Engineer: A loop tyrosine sits near a histidine at this site on the target, a DUF4760 domain-containing protein from an unclassified Streptomyces. The design is a 93-residue minibinder.

Target sequence: MLPIVIELFRETREPEFSEAIAYIGTRLAIEHSPEHGYRRLPPEVLRRVSLFYDDVGKLVAHGVVDERLVIGSYGLNIVTMWDALAPYICRERALTTHAMSYFEDLAARAKARPMSAVHASIRLARCPPLPAAGP

Starting binder: SKEKKALRISRKGLRELRRLIKNSPNKSREEIPSLMVDLSVGILLYIDLSSGEYRREAKKLARELLKIIKDYAKIQPNTRDIYDWFKSKFKKR

Co-folded model of the target and the binder:
Amino acid sequence: MLPIVIELFRETREPEFSEAIAYIGTRLAIEHSPEHGYRRLPPEVLRRVSLFYDDVGKLVAHGVVDERLVIGSYGLNIVTMWDALAPYICRERALTTHAMSYFEDLAARAKARPMSAVHASIRLARCPPLPAAGP
Amino acid sequence: SKEKKALRISRKGLRELRRLIKNSPNKSREEIPSLMVDLSVGILLYIDLSSGEYRREAKKLARELLKIIKDYAKIQPNTRDIYDWFKSKFKKR
């Protein structure tokens, strides 16, 4: 249990993984425009991120890891990445039925229970604000 | 203009998709779904970046693509997810 969770957190901090997330979030739509002739994108970047979230989705769906821990940590990224990757996952399903089903389930969970709702449900505290300057 | 270029490229892409489906529907099993996704994503972007007459033309191309994908899914049911995804995204526009 705990080693699996720690390994998940470590992977999301890997520079190559962070670069893939940033690429998908900022450059993917631009590079996949009519001006670029509907250019095909490198599948390895998309596949690595998709496979990571599919593996996390397996752990959540089978009860190995609490979904609140996952959504509370990654909820915004889960939804953002699913929305950006969904058309390419649909393409993959034309070849491999049910590809990324756990990633889809994880995204559905994260949409149904947003990260802010998870934080509220576990009473995630905030530091008090600094006192206002007098009077 | 960029909108005129996008329209021309999108029309050319749709013609190529129709040609592949007509001439090589089973031999182009990887190419056809890939082109469907490329066109779907690109036309949605074209809709979002266009206004006026060009936006109306982009939506017309989206409806044409929806019909092509829907009909093709009868032959290759595994492409139904592409249709469902694209339809849901187009309806919001």

Analyst: All structures and binding effects here are predicted by computation, and none is measured. Each change is to the binder, and the partners its residues touch belong to the target. A variant's changes carry forward only if it beats the running best.

Engineer: What does D38L+L39N+L45V do?

Analyst: In binder helix 2, D38 hydrogen-bonds to target H32, D38 and L39 touch target Y38, and L45 meets target S33. Computed binding goes down sharply, with no reliable placement for the binder. Losing the hydrogen bond may contribute, though the changes cannot be separated.

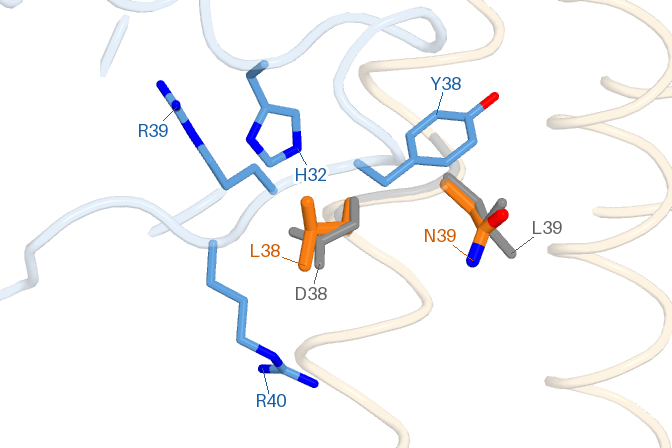
D38L and L39N overlaid on the earlier pose, with old side chains gray, new ones orange and target H32, Y38 and R40 blue. These views use one predicted model apiece and draw its polar contacts as dashes; a bond that most other predictions lack is treated as absent in the text.

Engineer: And E30D+L35G+D81Y?

Analyst: E30 rests against target L95, L35 has no steady partner, and D81 in helix 4 touches target C90 and forms a salt bridge with R93. Predicted affinity is much lower, and the pose is uncertain. Tyrosine cannot keep the charge pair, and glycine may loosen helix 2.

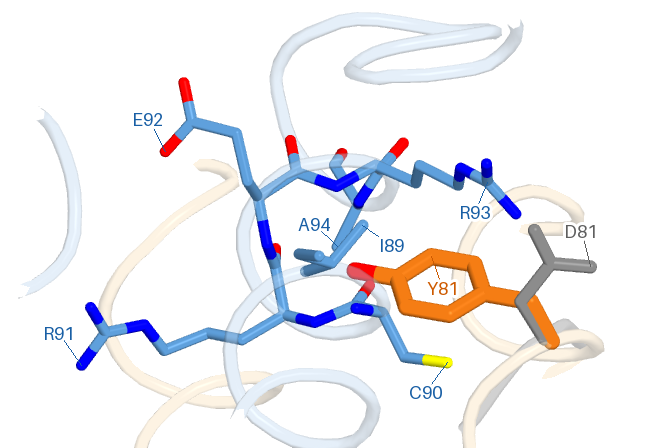
D81Y overlaid on the earlier pose, near target C90, R93 and A94.

Engineer: What about I9V+S10Q+D81A?

Analyst: In helix 1, I9 lies against target P34 and Y38, and S10 hydrogen-bonds to that tyrosine. D81 pairs with target R93. The variant is inferior by the score. Its contacts are unresolved, but the missing carboxylate is again a possible cause.

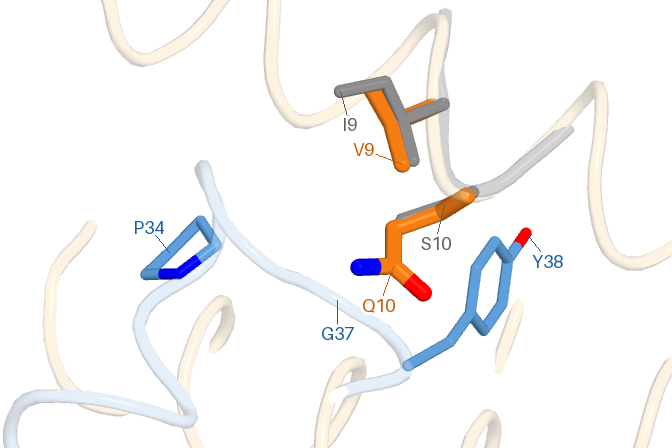
I9V and S10Q beside target P34 and Y38.

Engineer: How does K2N+Y46F+N78S fare?

Analyst: K2 and Y46 only graze target E35 and P34, respectively, while N78 in helix 4 touches target A94. This is expected to be a weaker binder. With no dependable pose, the contacts do not explain why.

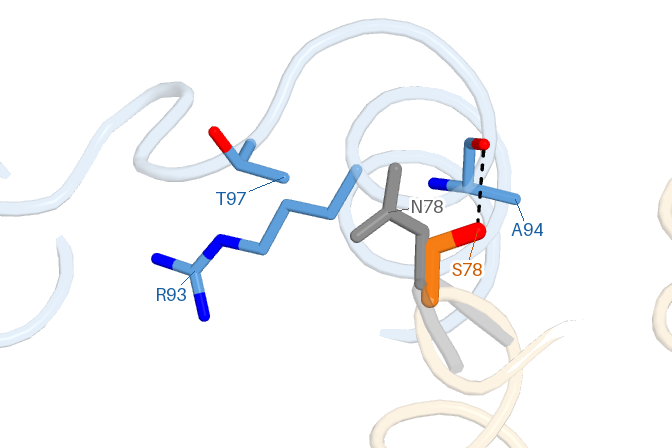
N78S near target R93, A94 and T97.

Engineer: Take A6K+D38Q+I43L.

Analyst: A6 in helix 1 touches target P34, D38 bonds to target H32, and I43 brushes target Y38. The predicted loss is large, and no clear arrangement emerges. Glutamine can form hydrogen bonds, so aspartate's length or charge may matter, unless the other changes are responsible.

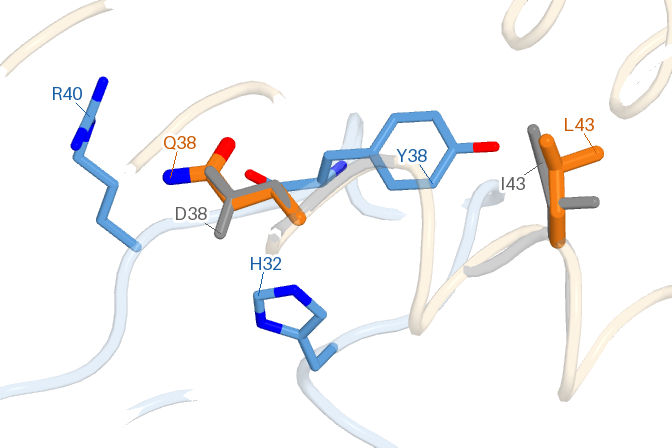
D38Q and I43L overlaid on the earlier pose, with target H32, Y38 and R40.

Engineer: What happens with E31W+I82P?

Analyst: E31 has no lasting contact, whereas I82 sits against target C90 and R91. Computed binding falls steeply, leaving the pose in doubt. Proline lacks a backbone amide hydrogen and probably disrupts helix 4.

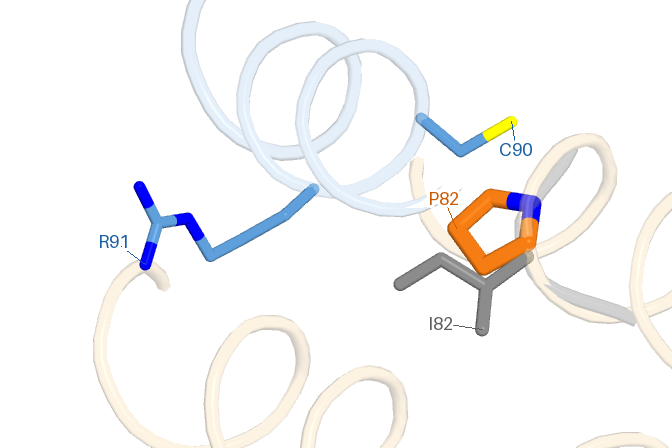
I82P overlaid on the earlier pose, beside target C90 and R91.

Engineer: And A6N+D38F?

Analyst: A6 meets target P34, and D38 lies against target H32 and Y38. The variant is far inferior by the score and cannot be placed reliably. Phenylalanine adds bulk and cannot hydrogen-bond to the histidine, either of which could hurt.

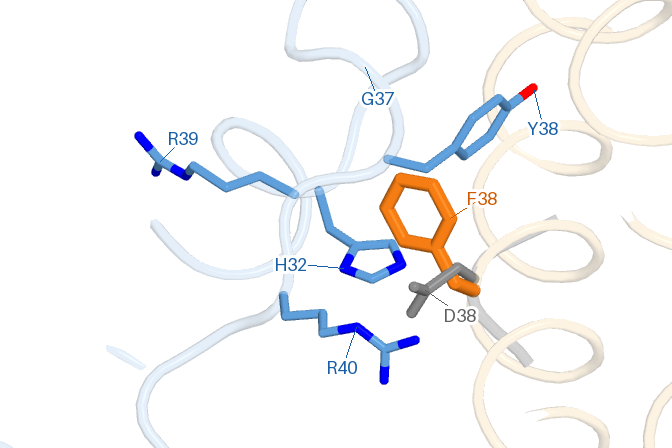
D38F overlaid on the earlier pose, near target H32, Y38 and R40.

Engineer: What of R29L+G42M+N78Y?

Analyst: R29 skims target L95, G42 lightly touches target H32, P34 and Y38, and N78 meets target A94. Predicted affinity is far lower. The geometry is uncertain, but larger side chains at binder positions 42 and 78 might crowd the interface.

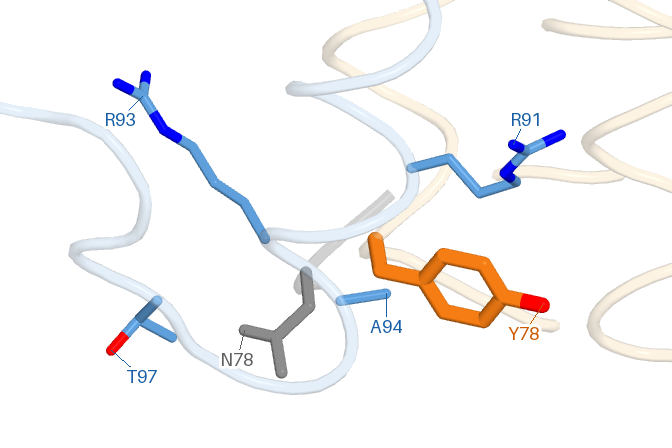
N78Y with target R91, R93 and A94.

Engineer: How about A6I+P33V?

Analyst: A6 touches target P34, and P33 in helix 2 touches target A94. Computed binding goes up, making this the running best. I6 reaches target P34 and E35, and V33 contacts target R91, A94 and L95. Binder R29 now bonds to the backbone of target A94 and leans on L95. Fuller nonpolar packing and removal of a helix proline may both help, but neither change is isolated.

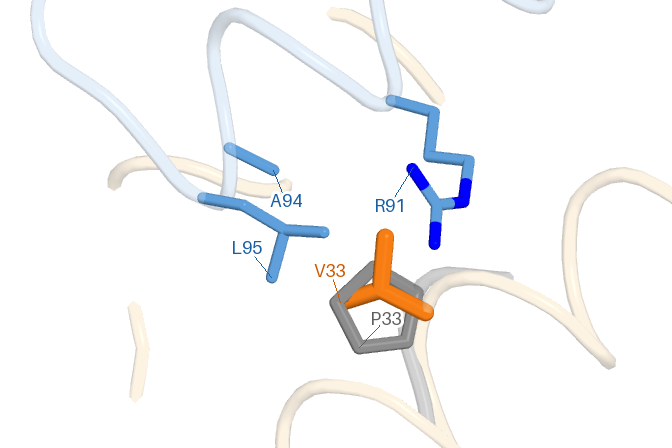
P33V beside target R91, A94 and L95.

Engineer: From there, what does E30R+S34L+V37R do?

Analyst: Along helix 2, E30 touches target L95, S34 hydrogen-bonds to target R40 and R91, and V37 nestles against target P87, Y88 and R91. A much weaker binder is expected, with no settled pose. The added arginines may be repelled by the target's own.

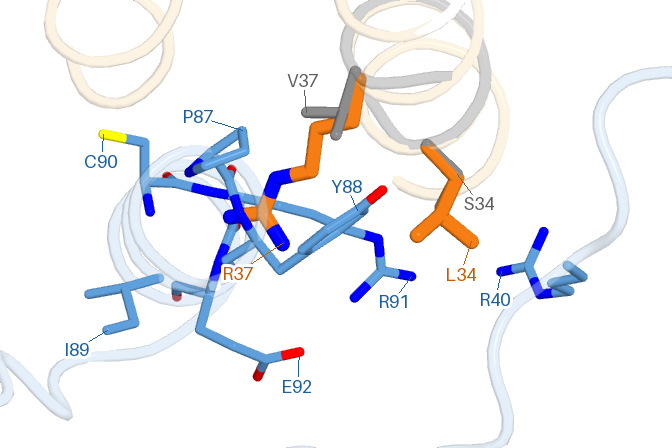
V37R and S34L overlaid on the earlier pose, near target R40, P87, Y88 and R91.

Engineer: And E30T+V37A+W85Y?

Analyst: E30 and V37 have those same partners, and W85 in helix 4 covers target P87. There is a large predicted loss. The new contacts are unclear, but all three side chains shrink, which could leave gaps in the packing.

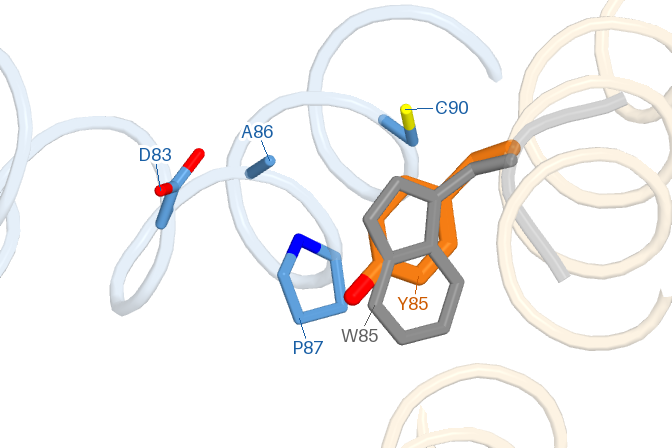
W85Y near target A86, P87 and C90.

Engineer: Consider V37M+V41Y+L45F.

Analyst: V37 and V41 share target P87, V41 also touches target H32, and L45 meets target S33. Computed binding drops greatly, without a trustworthy pose. Enlarging successive turns of helix 2 may hold it off the target.

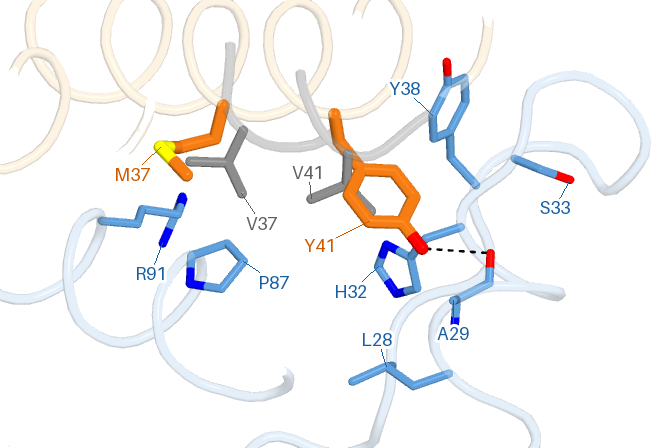
V41Y and V37M among target H32, Y38, P87 and R91.

Engineer: What about E30Y+V41Y?

Analyst: E30 lies on target L95, and V41 spans target H32 and P87. By the score this is far inferior, and its placement is unresolved. Both variants with V41Y lose, suggesting limited room there, though neither tests it alone.

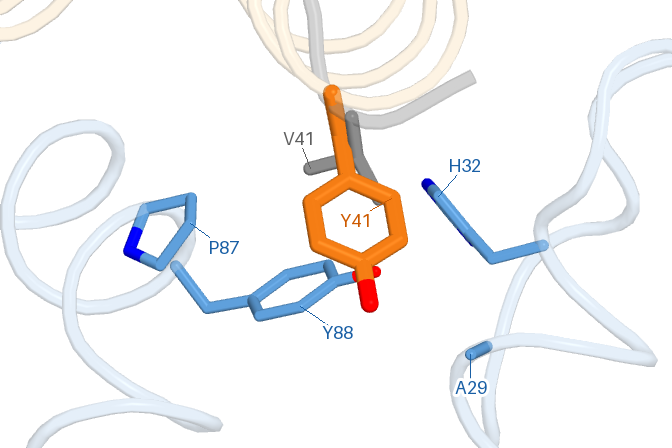
V41Y beside target H32, P87 and Y88.

Engineer: And R29F+L45Y+I82K?

Analyst: R29 bonds to the backbone of target A94, L45 touches target S33, and I82 touches target C90. Predicted affinity is much lower, with no clear binding geometry. Phenylalanine cannot make arginine's bond, and lysine may fit poorly beside the target's arginines.

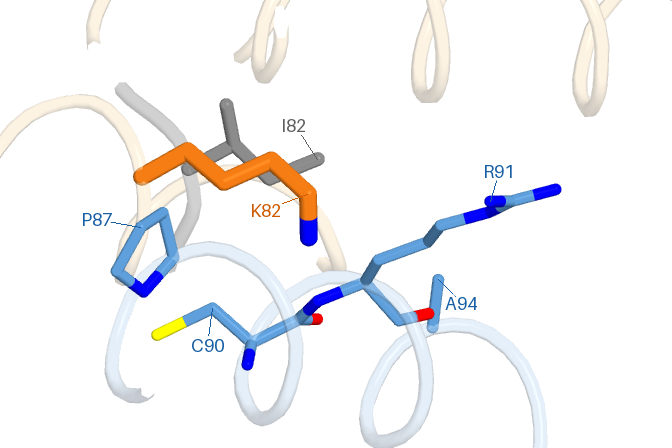
I82K near target C90, R91 and A94.

Engineer: How does I9T+L45Q+I82L fare?

Analyst: I9 touches target Y38, L45 target S33, and I82 target C90. The predicted gain is large, and this becomes the running best. Q45 hydrogen-bonds to the backbone of target A29 and H32, T9 only grazes target P34, and L82 stays on C90. Binder R29 adds a bond to the backbone of target L95, and D81 trades packing on target C90 for R93 and bonds to H98. S10 loses its bond to target Y38. Glutamine's amide satisfying exposed backbone is a plausible explanation, though the changes come together.

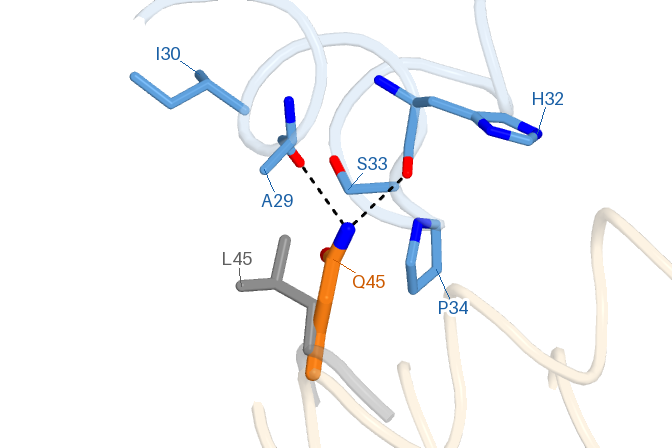
L45Q with target A29, H32 and S33.

Engineer: What follows from K2N+V33L+D38L?

Analyst: K2 now forms a salt bridge with target E35, and V33 contacts target R91, A94 and L95. D38 bonds to target H32 and pairs with R40. This is expected to be a far weaker binder. L38 touches target H32 and Y38 without those polar links, L33 loses target R91, and N2 has no steady partner. Binder Q45 also loses its H32 bond, and D81 its salt bridge. Nonpolar contact apparently cannot replace this polar network.

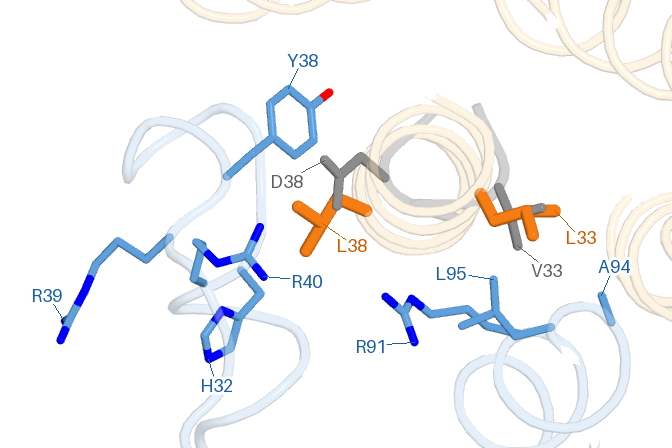
D38L and V33L near target H32, Y38, R40, R91 and L95.

Engineer: And L35I+Q45Y?

Analyst: L35 has no regular partner, while Q45 bonds to the backbone of target A29 and H32. Computed binding goes down a long way. Y45 rests against target A29, I30 and S33 without those bonds, and I35 still makes no steady contact. That points to the lost amide, although L35I could affect the binder's fold.

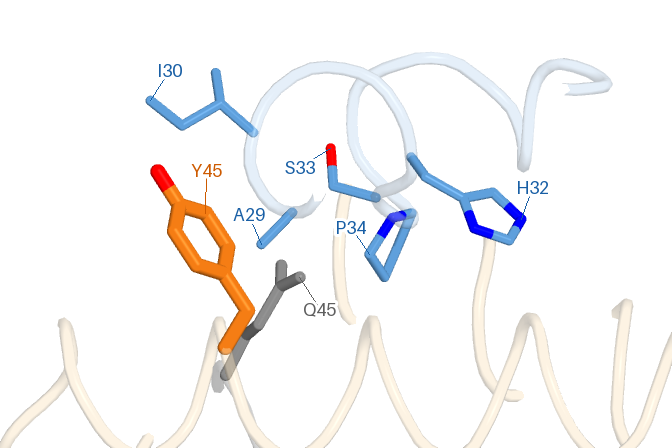
Q45Y beside target A29, I30, H32 and S33.

Engineer: What does S34H+A58F+L82I do?

Analyst: S34 hydrogen-bonds to target R91, A58 in helix 3 has no stable target contact, and L82 touches target C90. Predicted affinity is higher, so these changes are kept. H34 lies against target R40 and R91, the restored I82 touches target C90 and R91, and F58 remains without a partner. Binder Y46 gains target P34 and a bond to E35, and T79 gains target A94. The salt bridges of binder E30 and D38 disappear, as does I6's contact with E35. Broader packing may outweigh those losses, with no single change shown to be responsible.

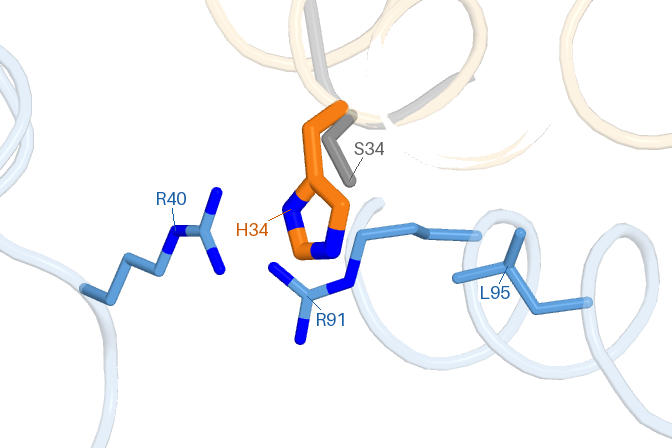
S34H near target R40, R91 and L95.

Engineer: Which design is best overall?

Analyst: That one, which is far superior to the start by the score. It carries A6I+I9T+P33V+S34H+L45Q+A58F, and its interface is predicted with confidence.

Final binder: SKEKKILRTSRKGLRELRRLIKNSPNKSREEIVHLMVDLSVGILQYIDLSSGEYRREFKKLARELLKIIKDYAKIQPNTRDIYDWFKSKFKKR

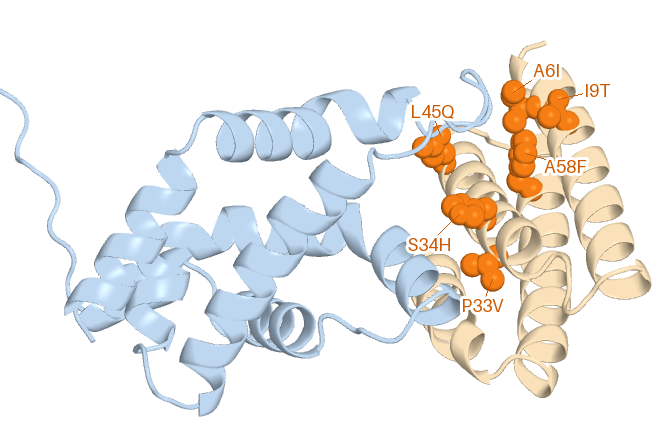
The whole final complex, with the target pale blue, the binder pale orange and side chains that differ from the start as orange spheres.

Engineer: So what does this target want from a binder?

Analyst: The changes come in groups, so each preference is an inference. Along helix 2, the predictions favor aspartate at 38 for target H32, glutamine at 45 for the backbone of target A29 and H32, and compact valines at 33, 37 and 41 against the target helix running from P87 to L95. Histidine at 34 suits target R40 and R91, and arginine at 29 reaches the backbone of target A94.

In helix 4, they favor aspartate at 81 for target R93, isoleucine or leucine at 82 on target C90, and tryptophan at 85 over target P87. In helix 1, isoleucine at 6 covers target P34. They disfavor replacing binder D38, aromatic rings at 41 or 45, added arginine or lysine facing the target's arginines, and proline within the contacting helices.